# Editing a minibinder against a RelE/ParE family toxin

The target was a type II toxin-antitoxin system RelE/ParE family toxin from Flavobacteriales.

Target sequence: MKKYKIVITYLAKVDVKKARDYYKNISANLAKQFLERIKEAKIFITENPNANDIIYQDIRMHLLKQFPYHLHYFLDEERNQIVVIAIEFAKRENLDFSERK

Starting binder: QLTAEELSEYNLGRFGERYADKFPDIYKELGVLRYAEAMLFLMKKYSRNGLDPDDITEEDFQEYLKEQ

A model of the two together, with the target as the first chain:
């Protein structure tokens, strides 16, 4: 039985709270939608731990639906855990996509 | 234009900056990329041993640096 548990670091929890609060200042509905996309992402990653590519130092990145945020995480295969270490704003300008168009 | 390696370093650097306040003196000494690599190594080590990655200590960091 290879069911993964998800663990979110304190800083990653702070990241979620900051983003949620940003959207809450725009509208309560956007804040709710943001948290819903986070829940969906956690489920997806738990069910598909290897689907996302490794982007640095064994860290994988999952792009959130609807919102310009990435979840950064690593797999702990020995303990069947997924450790989310950051939720980062992923605006195109941060990645410089001129070569990737 | 950024290569895959340059994008990897960019993302590693962003991670290091986000965690800089956990051990600010070590961060200043090492610079962002070396700090980030050490942080990730230690977080993975803690996770593998059933410990909370948030509980990494400065002593763990210093021990890591001696081994490198």
């Amino acid at each position: 039985m290879k069911k993964y548990k998800i663990v979110i670091t304190y800083l990653a929890k702070v990241d979620v709270k900051k983003a949620r609060d940003y959207y809450k200042n725009i509208s309560a509905n956007l804040a709710k939608q943001f948290l819903e996309r986070i829940k969906e992402a956690k489920i997806f990653i738990t069910e598909n731990p290897n689907a996302n590519d490794i982007i640095y130092q064994d860290i994988r990145m999952h792009l959130l639906k609807q919102f310009p945020y990435h979840l950064h995480y690593f797999l702990d295969e020995e303990r069947n855990q997924i450790v989310v270490i950051a939720i980062e704003f992923a605006k195109r300008e941060n990645l410089d996509f001129s070569e990737r168009k | 234009q950024l290569t895959a390696e340059e994008l990897s370093e960019y993302n590693l650097g962003r991670f290091g900056e986000r965690y800089a306040d956990k051990f600010p003196d070590i961060y200043k000494e090492l610079g962002v990329l070396r700090y980030a690599e050490a942080m990730l190594f230690l977080m993975k080590k803690y996770s593998r041993n059933g410990l909370d990655p948030d509980d990494i200590t400065e002593e763990d960091f210093q021990e890591y640096l001696k081994e490198q």

All structures and outcomes here were computed predictions, not measurements.

## Helix 1 and the binder's loops

Step 1 made R18L and Y19Q, and the pair was predicted to bind far worse than the starting design, the initial reference. Binder Arg18 had formed a salt bridge with target Asp15, while binder Tyr19 had hydrogen-bonded to target Thr9 and the Ile85 backbone. The variant could not be placed reliably, and either loss might have contributed.

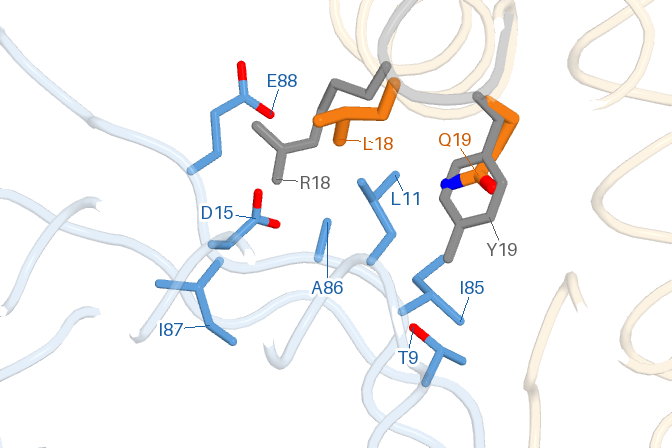
R18L and Y19Q laid onto the reference pose, with old side chains gray, new ones orange and target residues, including Thr9, Asp15 and Ile85, blue. These views use one predicted model apiece and draw its polar contacts as dashes; the text counts only contacts that most of the models share.

Step 2, L2Q, left predicted binding about the same, and the reference stood. Neither side chain made a lasting target contact from this N-terminal loop.

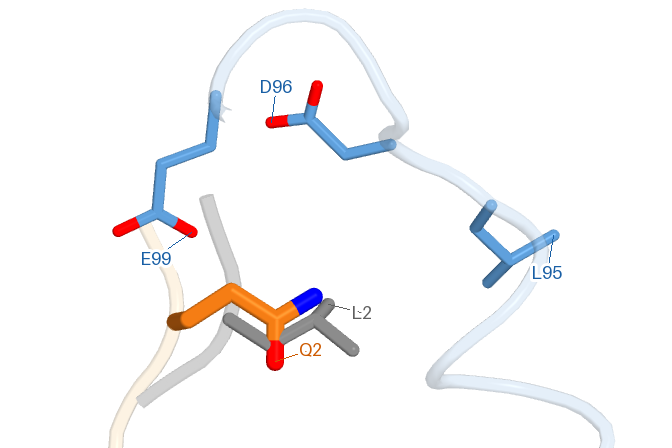
L2Q with target Leu95, Asp96 and Glu99.

Step 3 combined L12N, Y19F and D54H and was predicted to bind far worse, with no dependable pose. Binder Leu12 had rested on target Tyr56 and Gln57, and the binder's loop residue Asp54 had hydrogen-bonded to the backbone of target Tyr10. Phenylalanine also removed the hydroxyl at binder position 19, so three sites were disturbed together.

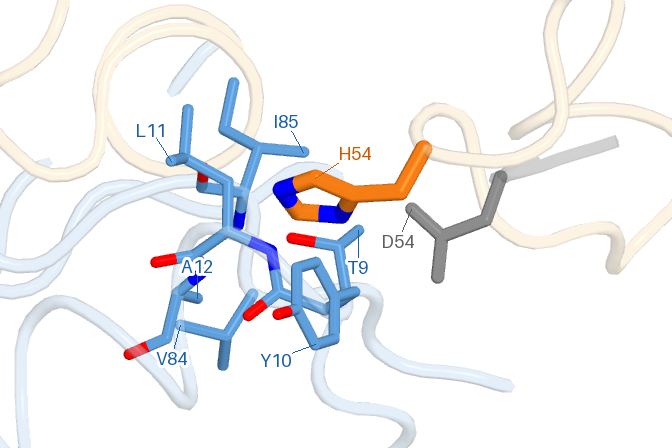
D54H laid onto the reference pose, near target Thr9, Tyr10 and Leu11.

With Y19M, E37L and D54L, step 4 was predicted to bind worse, and its placement was uncertain. Binder Glu37 had only grazed target Gln57, so exchanging the hydrogen-bonding groups at 19 and 54 for hydrophobic ones seemed the likelier cause, though no edit was isolated.

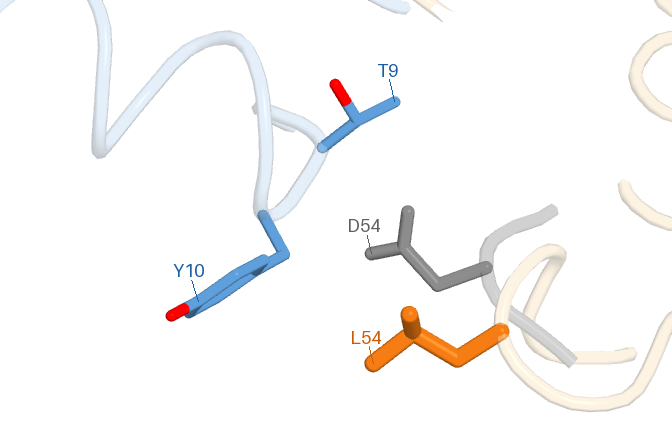
D54L laid onto the reference pose, beside target Thr9 and Tyr10.

Q1Y, in step 5, made no appreciable difference to predicted binding and was not kept. The binder's first residue had no consistent partner in either form.

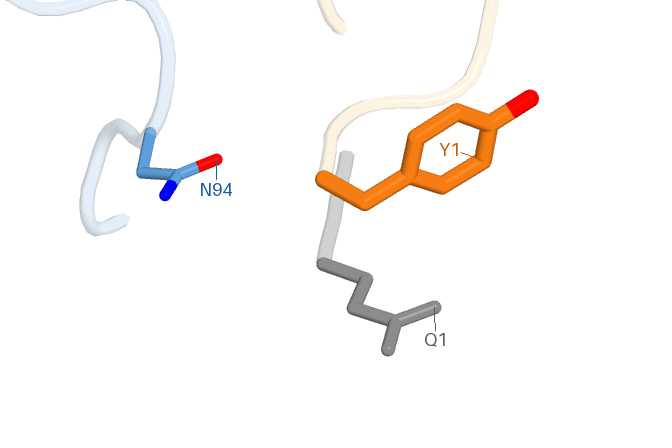
Q1Y with target Asn94, the old binder laid onto the new pose.

## Polar contacts and the helix 3 side

Step 6 introduced Y10K, R18F and S47L, and the variant was predicted to bind worse. Binder Tyr10 had touched target Asn94, and binder Ser47 had lain against target Phe74 while hydrogen-bonding to Asp76. The new side chains at 18 and 47 could not pair with the target's aspartates, which may explain why no convincing pose emerged.

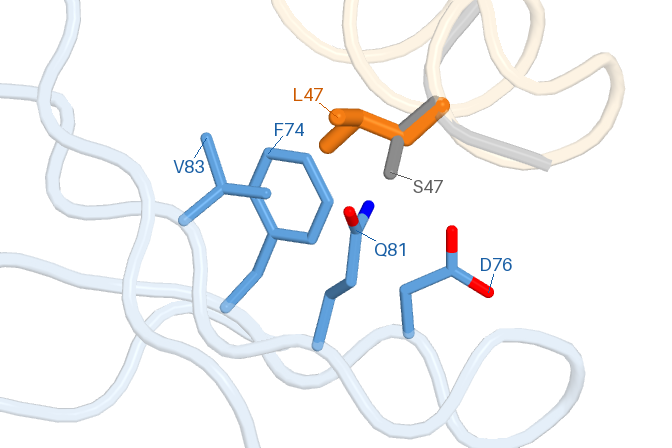
S47L laid onto the reference pose, among target Phe74, Asp76, Gln81 and Val83.

Step 7 made R18L alone, which was predicted to bind worse. Binder Arg18 had reached target Asp15 and Ala86, whereas with leucine the docking was uncertain. A long, positive side chain appeared to matter here, consistent with steps 1 and 6.

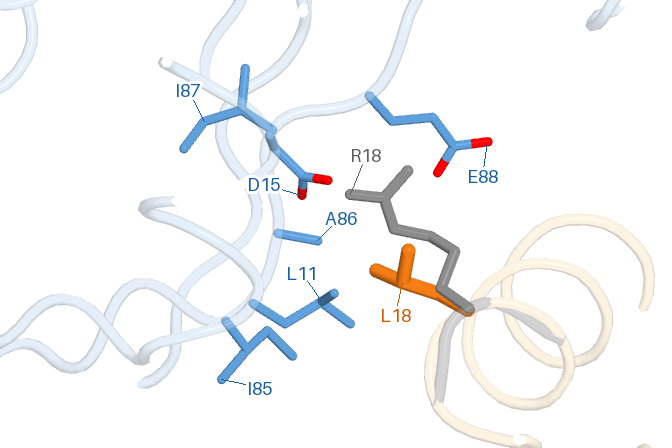
R18L laid onto the reference pose, near target Asp15, Ala86 and Glu88.

In step 8, Y19R was predicted to bind better and became the reference. Like the tyrosine, binder Arg19 leaned on target Leu11 and hydrogen-bonded to the Ile85 backbone, roles suited to its aliphatic stem and polar tip. The bond to target Thr9 disappeared, as did the packing of binder Phe15 on target Tyr56 and binder Arg18 on target Ala86. The contacts did not explain the gain.

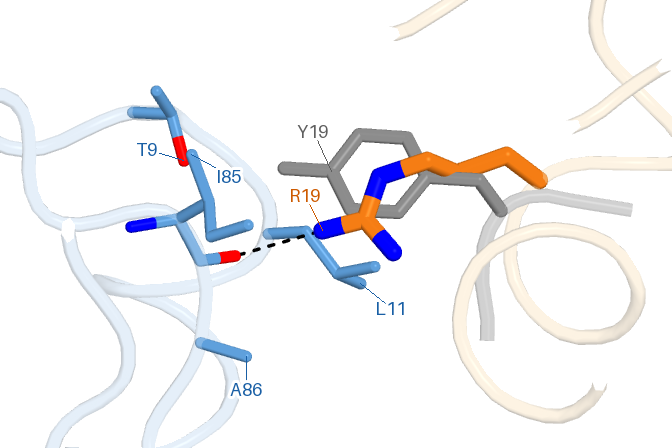
Y19R with target Thr9, Leu11, Ile85 and Ala86.

K44M followed in step 9 and was predicted to bind far worse, leaving no trustworthy pose. From helix 3, binder Lys44 had engaged three target residues: Asp58 by a salt bridge, Gln57 by a backbone hydrogen bond and Phe74 by packing. Methionine can mimic lysine's stem but lacks its ammonium group, so the polar contacts were probably the important loss.

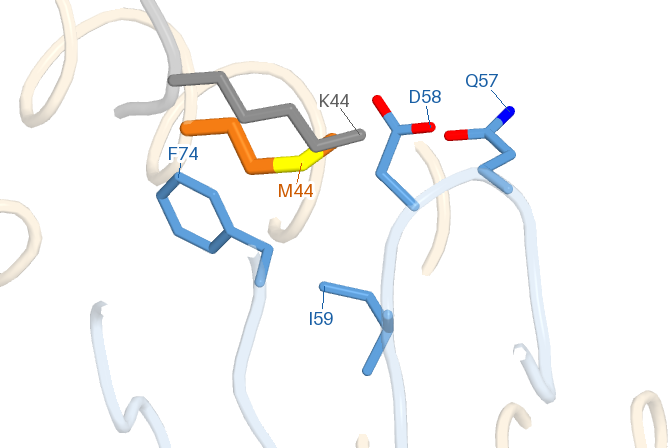
K44M with target Gln57, Asp58, Ile59 and Phe74.

Step 10 brought together R14Y, M43F and N49W, a set predicted to bind far worse. Binder Arg14 had paired with target Glu88, while binder Met43 and Asn49 had only brushed the surface. Lost charge or added aromatic bulk could have been responsible, but the variant had no reliable pose to inspect.

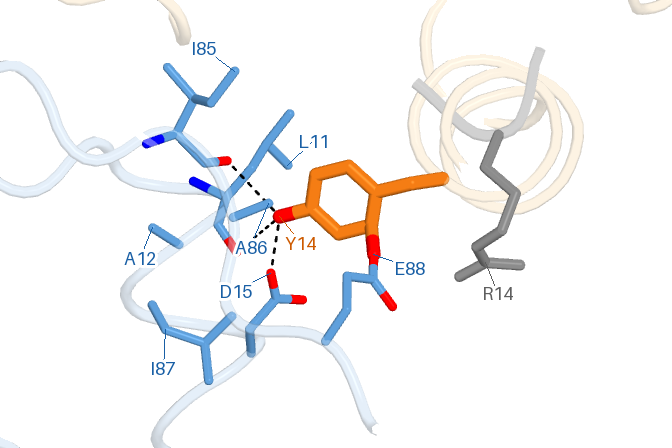
R14Y with target Leu11, Asp15 and Glu88.

The V32A variant of step 11 was predicted to bind worse. Neither residue at this helix 3 position held a target contact, although binder Arg18 lost its packing against target Leu11. The effect was presumably indirect, perhaps through looser packing within the binder.

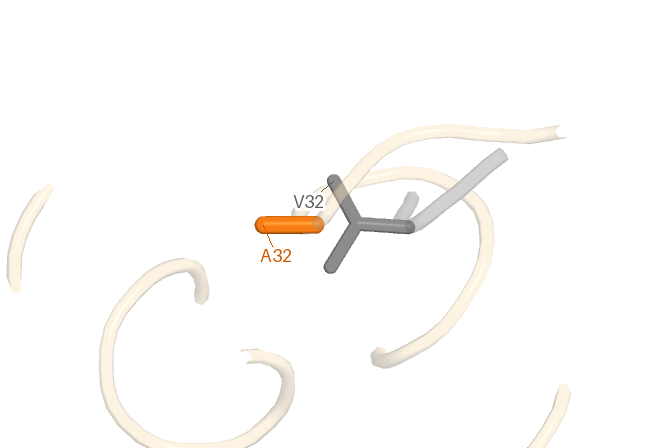
V32A, with no target residue close enough to draw.

## Around target Tyr56, Gln57 and Lys91

Step 12 put N11I into helix 1 and was predicted to bind far worse. Binder Asn11 had sat against target Tyr56, and with isoleucine the complex could not be modelled with confidence. A side chain branching so near the backbone may have fitted poorly.

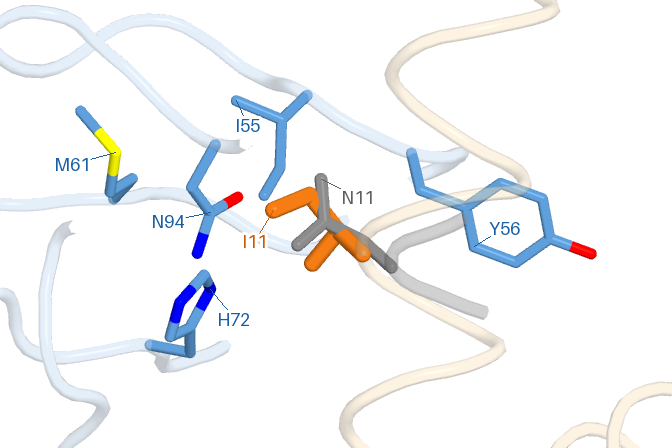
N11I with target Ile55, Tyr56, Met61 and His72.

Step 13 put N11Y at the same position and was predicted to bind better, so it joined Y19R in the reference. Binder Tyr11 kept the contact with target Tyr56, reached His72 and Glu88, and hydrogen-bonded to His70 and the backbones of Phe89 and Lys91. Binder Leu2 and Tyr10 also gained packing against target Lys91, as did binder Arg14 against target Glu88. The contrast with isoleucine suggested that the site favored a flat ring with a polar tip over hydrophobicity alone.

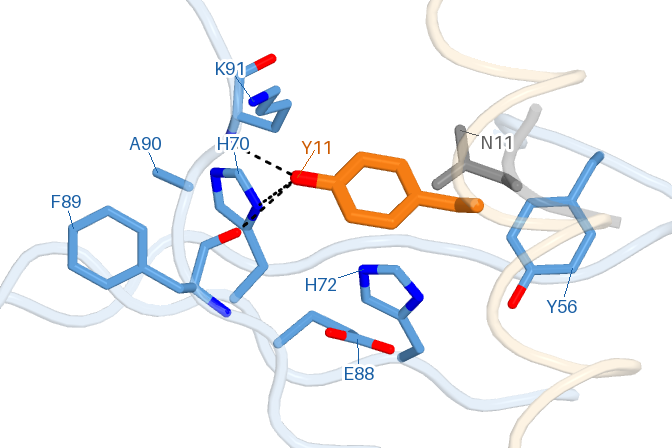
N11Y with target Tyr56, His70, His72, Glu88 and Lys91.

Together, L2M and G13A in step 14 were predicted to bind better, and both were carried forward. Binder Met2 touched target Lys91 as leucine had, binder position 13 still lacked a steady partner, and binder Tyr11 lost its contact with target Glu88. Alanine may have stabilized helix 1 relative to glycine, but the contacts offered no explanation and the edits were not separated.

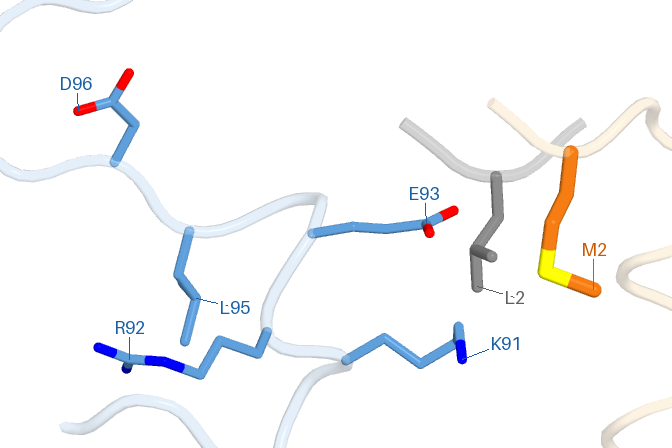
L2M with target Lys91, Arg92 and Glu93.

Step 15 added E37R, M39F and L51K, giving a design that was predicted to bind better and became the reference. Binder Arg37 lay against target Gln57 just as glutamate had, while binder positions 39, in helix 3, and 51, in a loop, made no stable target contact before or after. The more positive charge or altered internal packing might have helped, though no single edit could be credited.

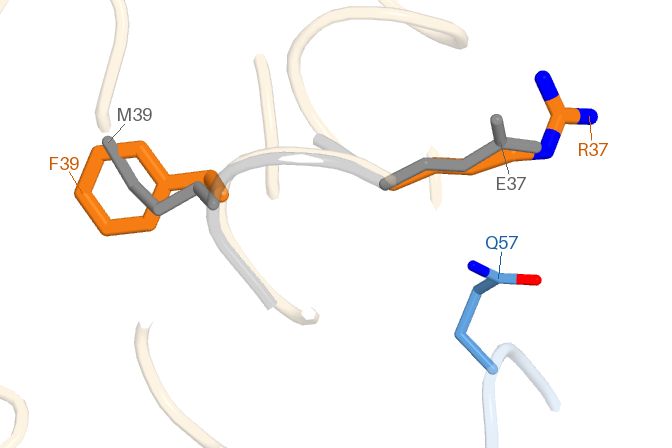
E37R and M39F with target Gln57.

After A4L and L12T in step 16, predicted binding was essentially unchanged, and neither edit was kept. Binder Leu4 picked up target Ile55, while the shorter binder Thr12 kept target Gln57 but lost Tyr56. That target ring also lost binder Leu40 and gained binder Ser8, so gains and losses may have cancelled.

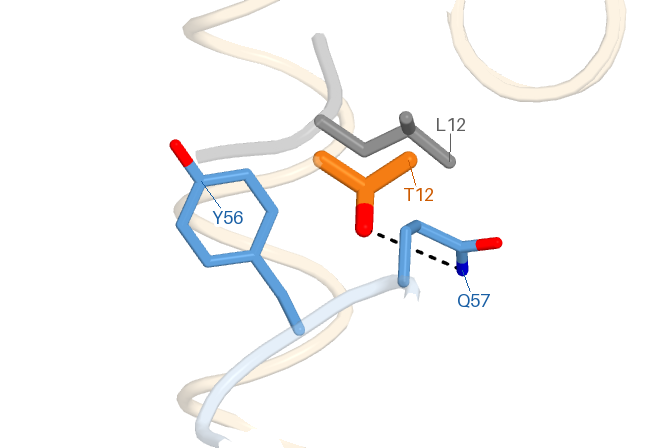
L12T with target Tyr56 and Gln57.

Step 17 combined Y11R, R34K and E67K and was predicted to bind far worse. Binder Arg11 kept target Tyr56 and Met61 and added Ile55 and a salt bridge to Glu93, but lost His72. Among other shifts, binder Tyr10 left target Lys91, and binder Arg14 came close to the like charge of target Arg92. Binder positions 34 and 67 had no persistent target contacts, making loss of the ring the likeliest cause, though it was not tested alone.

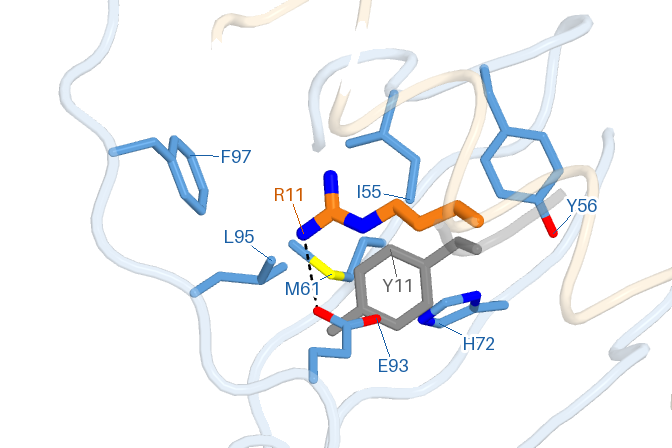
Y11R with target Ile55, Tyr56, Met61, His72 and Glu93.

## The whole interface

The best design came from step 15. It carried L2M, N11Y, G13A, Y19R, E37R, M39F and L51K, had a confidently modelled interface, and was predicted to bind far better than the start.

Final binder: QMTAEELSEYYLARFGERRADKFPDIYKELGVLRYARAFLFLMKKYSRNGKDPDDITEEDFQEYLKEQ

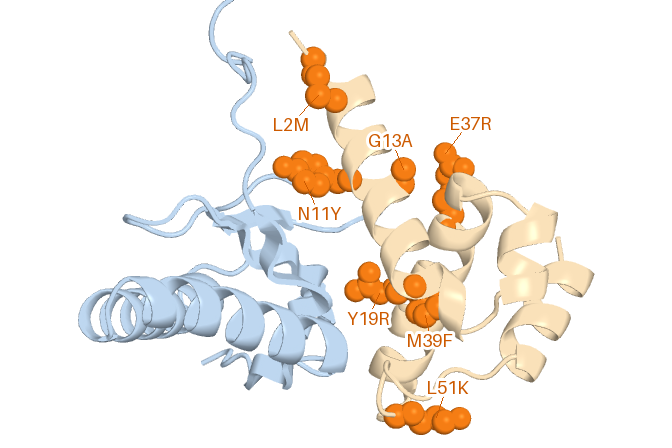
The final complex, with the target pale blue, the binder pale orange and side chains that differ from the start as orange spheres.

The predictions favored a tyrosine at binder position 11, set against target Tyr56, Met61 and His72. Its hydrogen bonds from step 13 were absent in the final model, so ring packing looked the more durable feature. They also favored long, positive side chains at three binder positions: Arg18 facing target Asp15 and Glu88, Arg19 at target Leu11 and the Ile85 backbone, and Lys44 facing target Asp58.

Less certainly, because they were changed only alongside other residues, the predictions supported keeping binder Arg14 for target Glu88, binder Ser47 for target Asp76, and binder Asp54 for the backbone of target Tyr10. The things to avoid, by these predictions, were isoleucine and probably arginine at binder position 11, trimming binder Val32 to alanine, and putting hydrophobic side chains in place of those that paired with the target's acidic residues.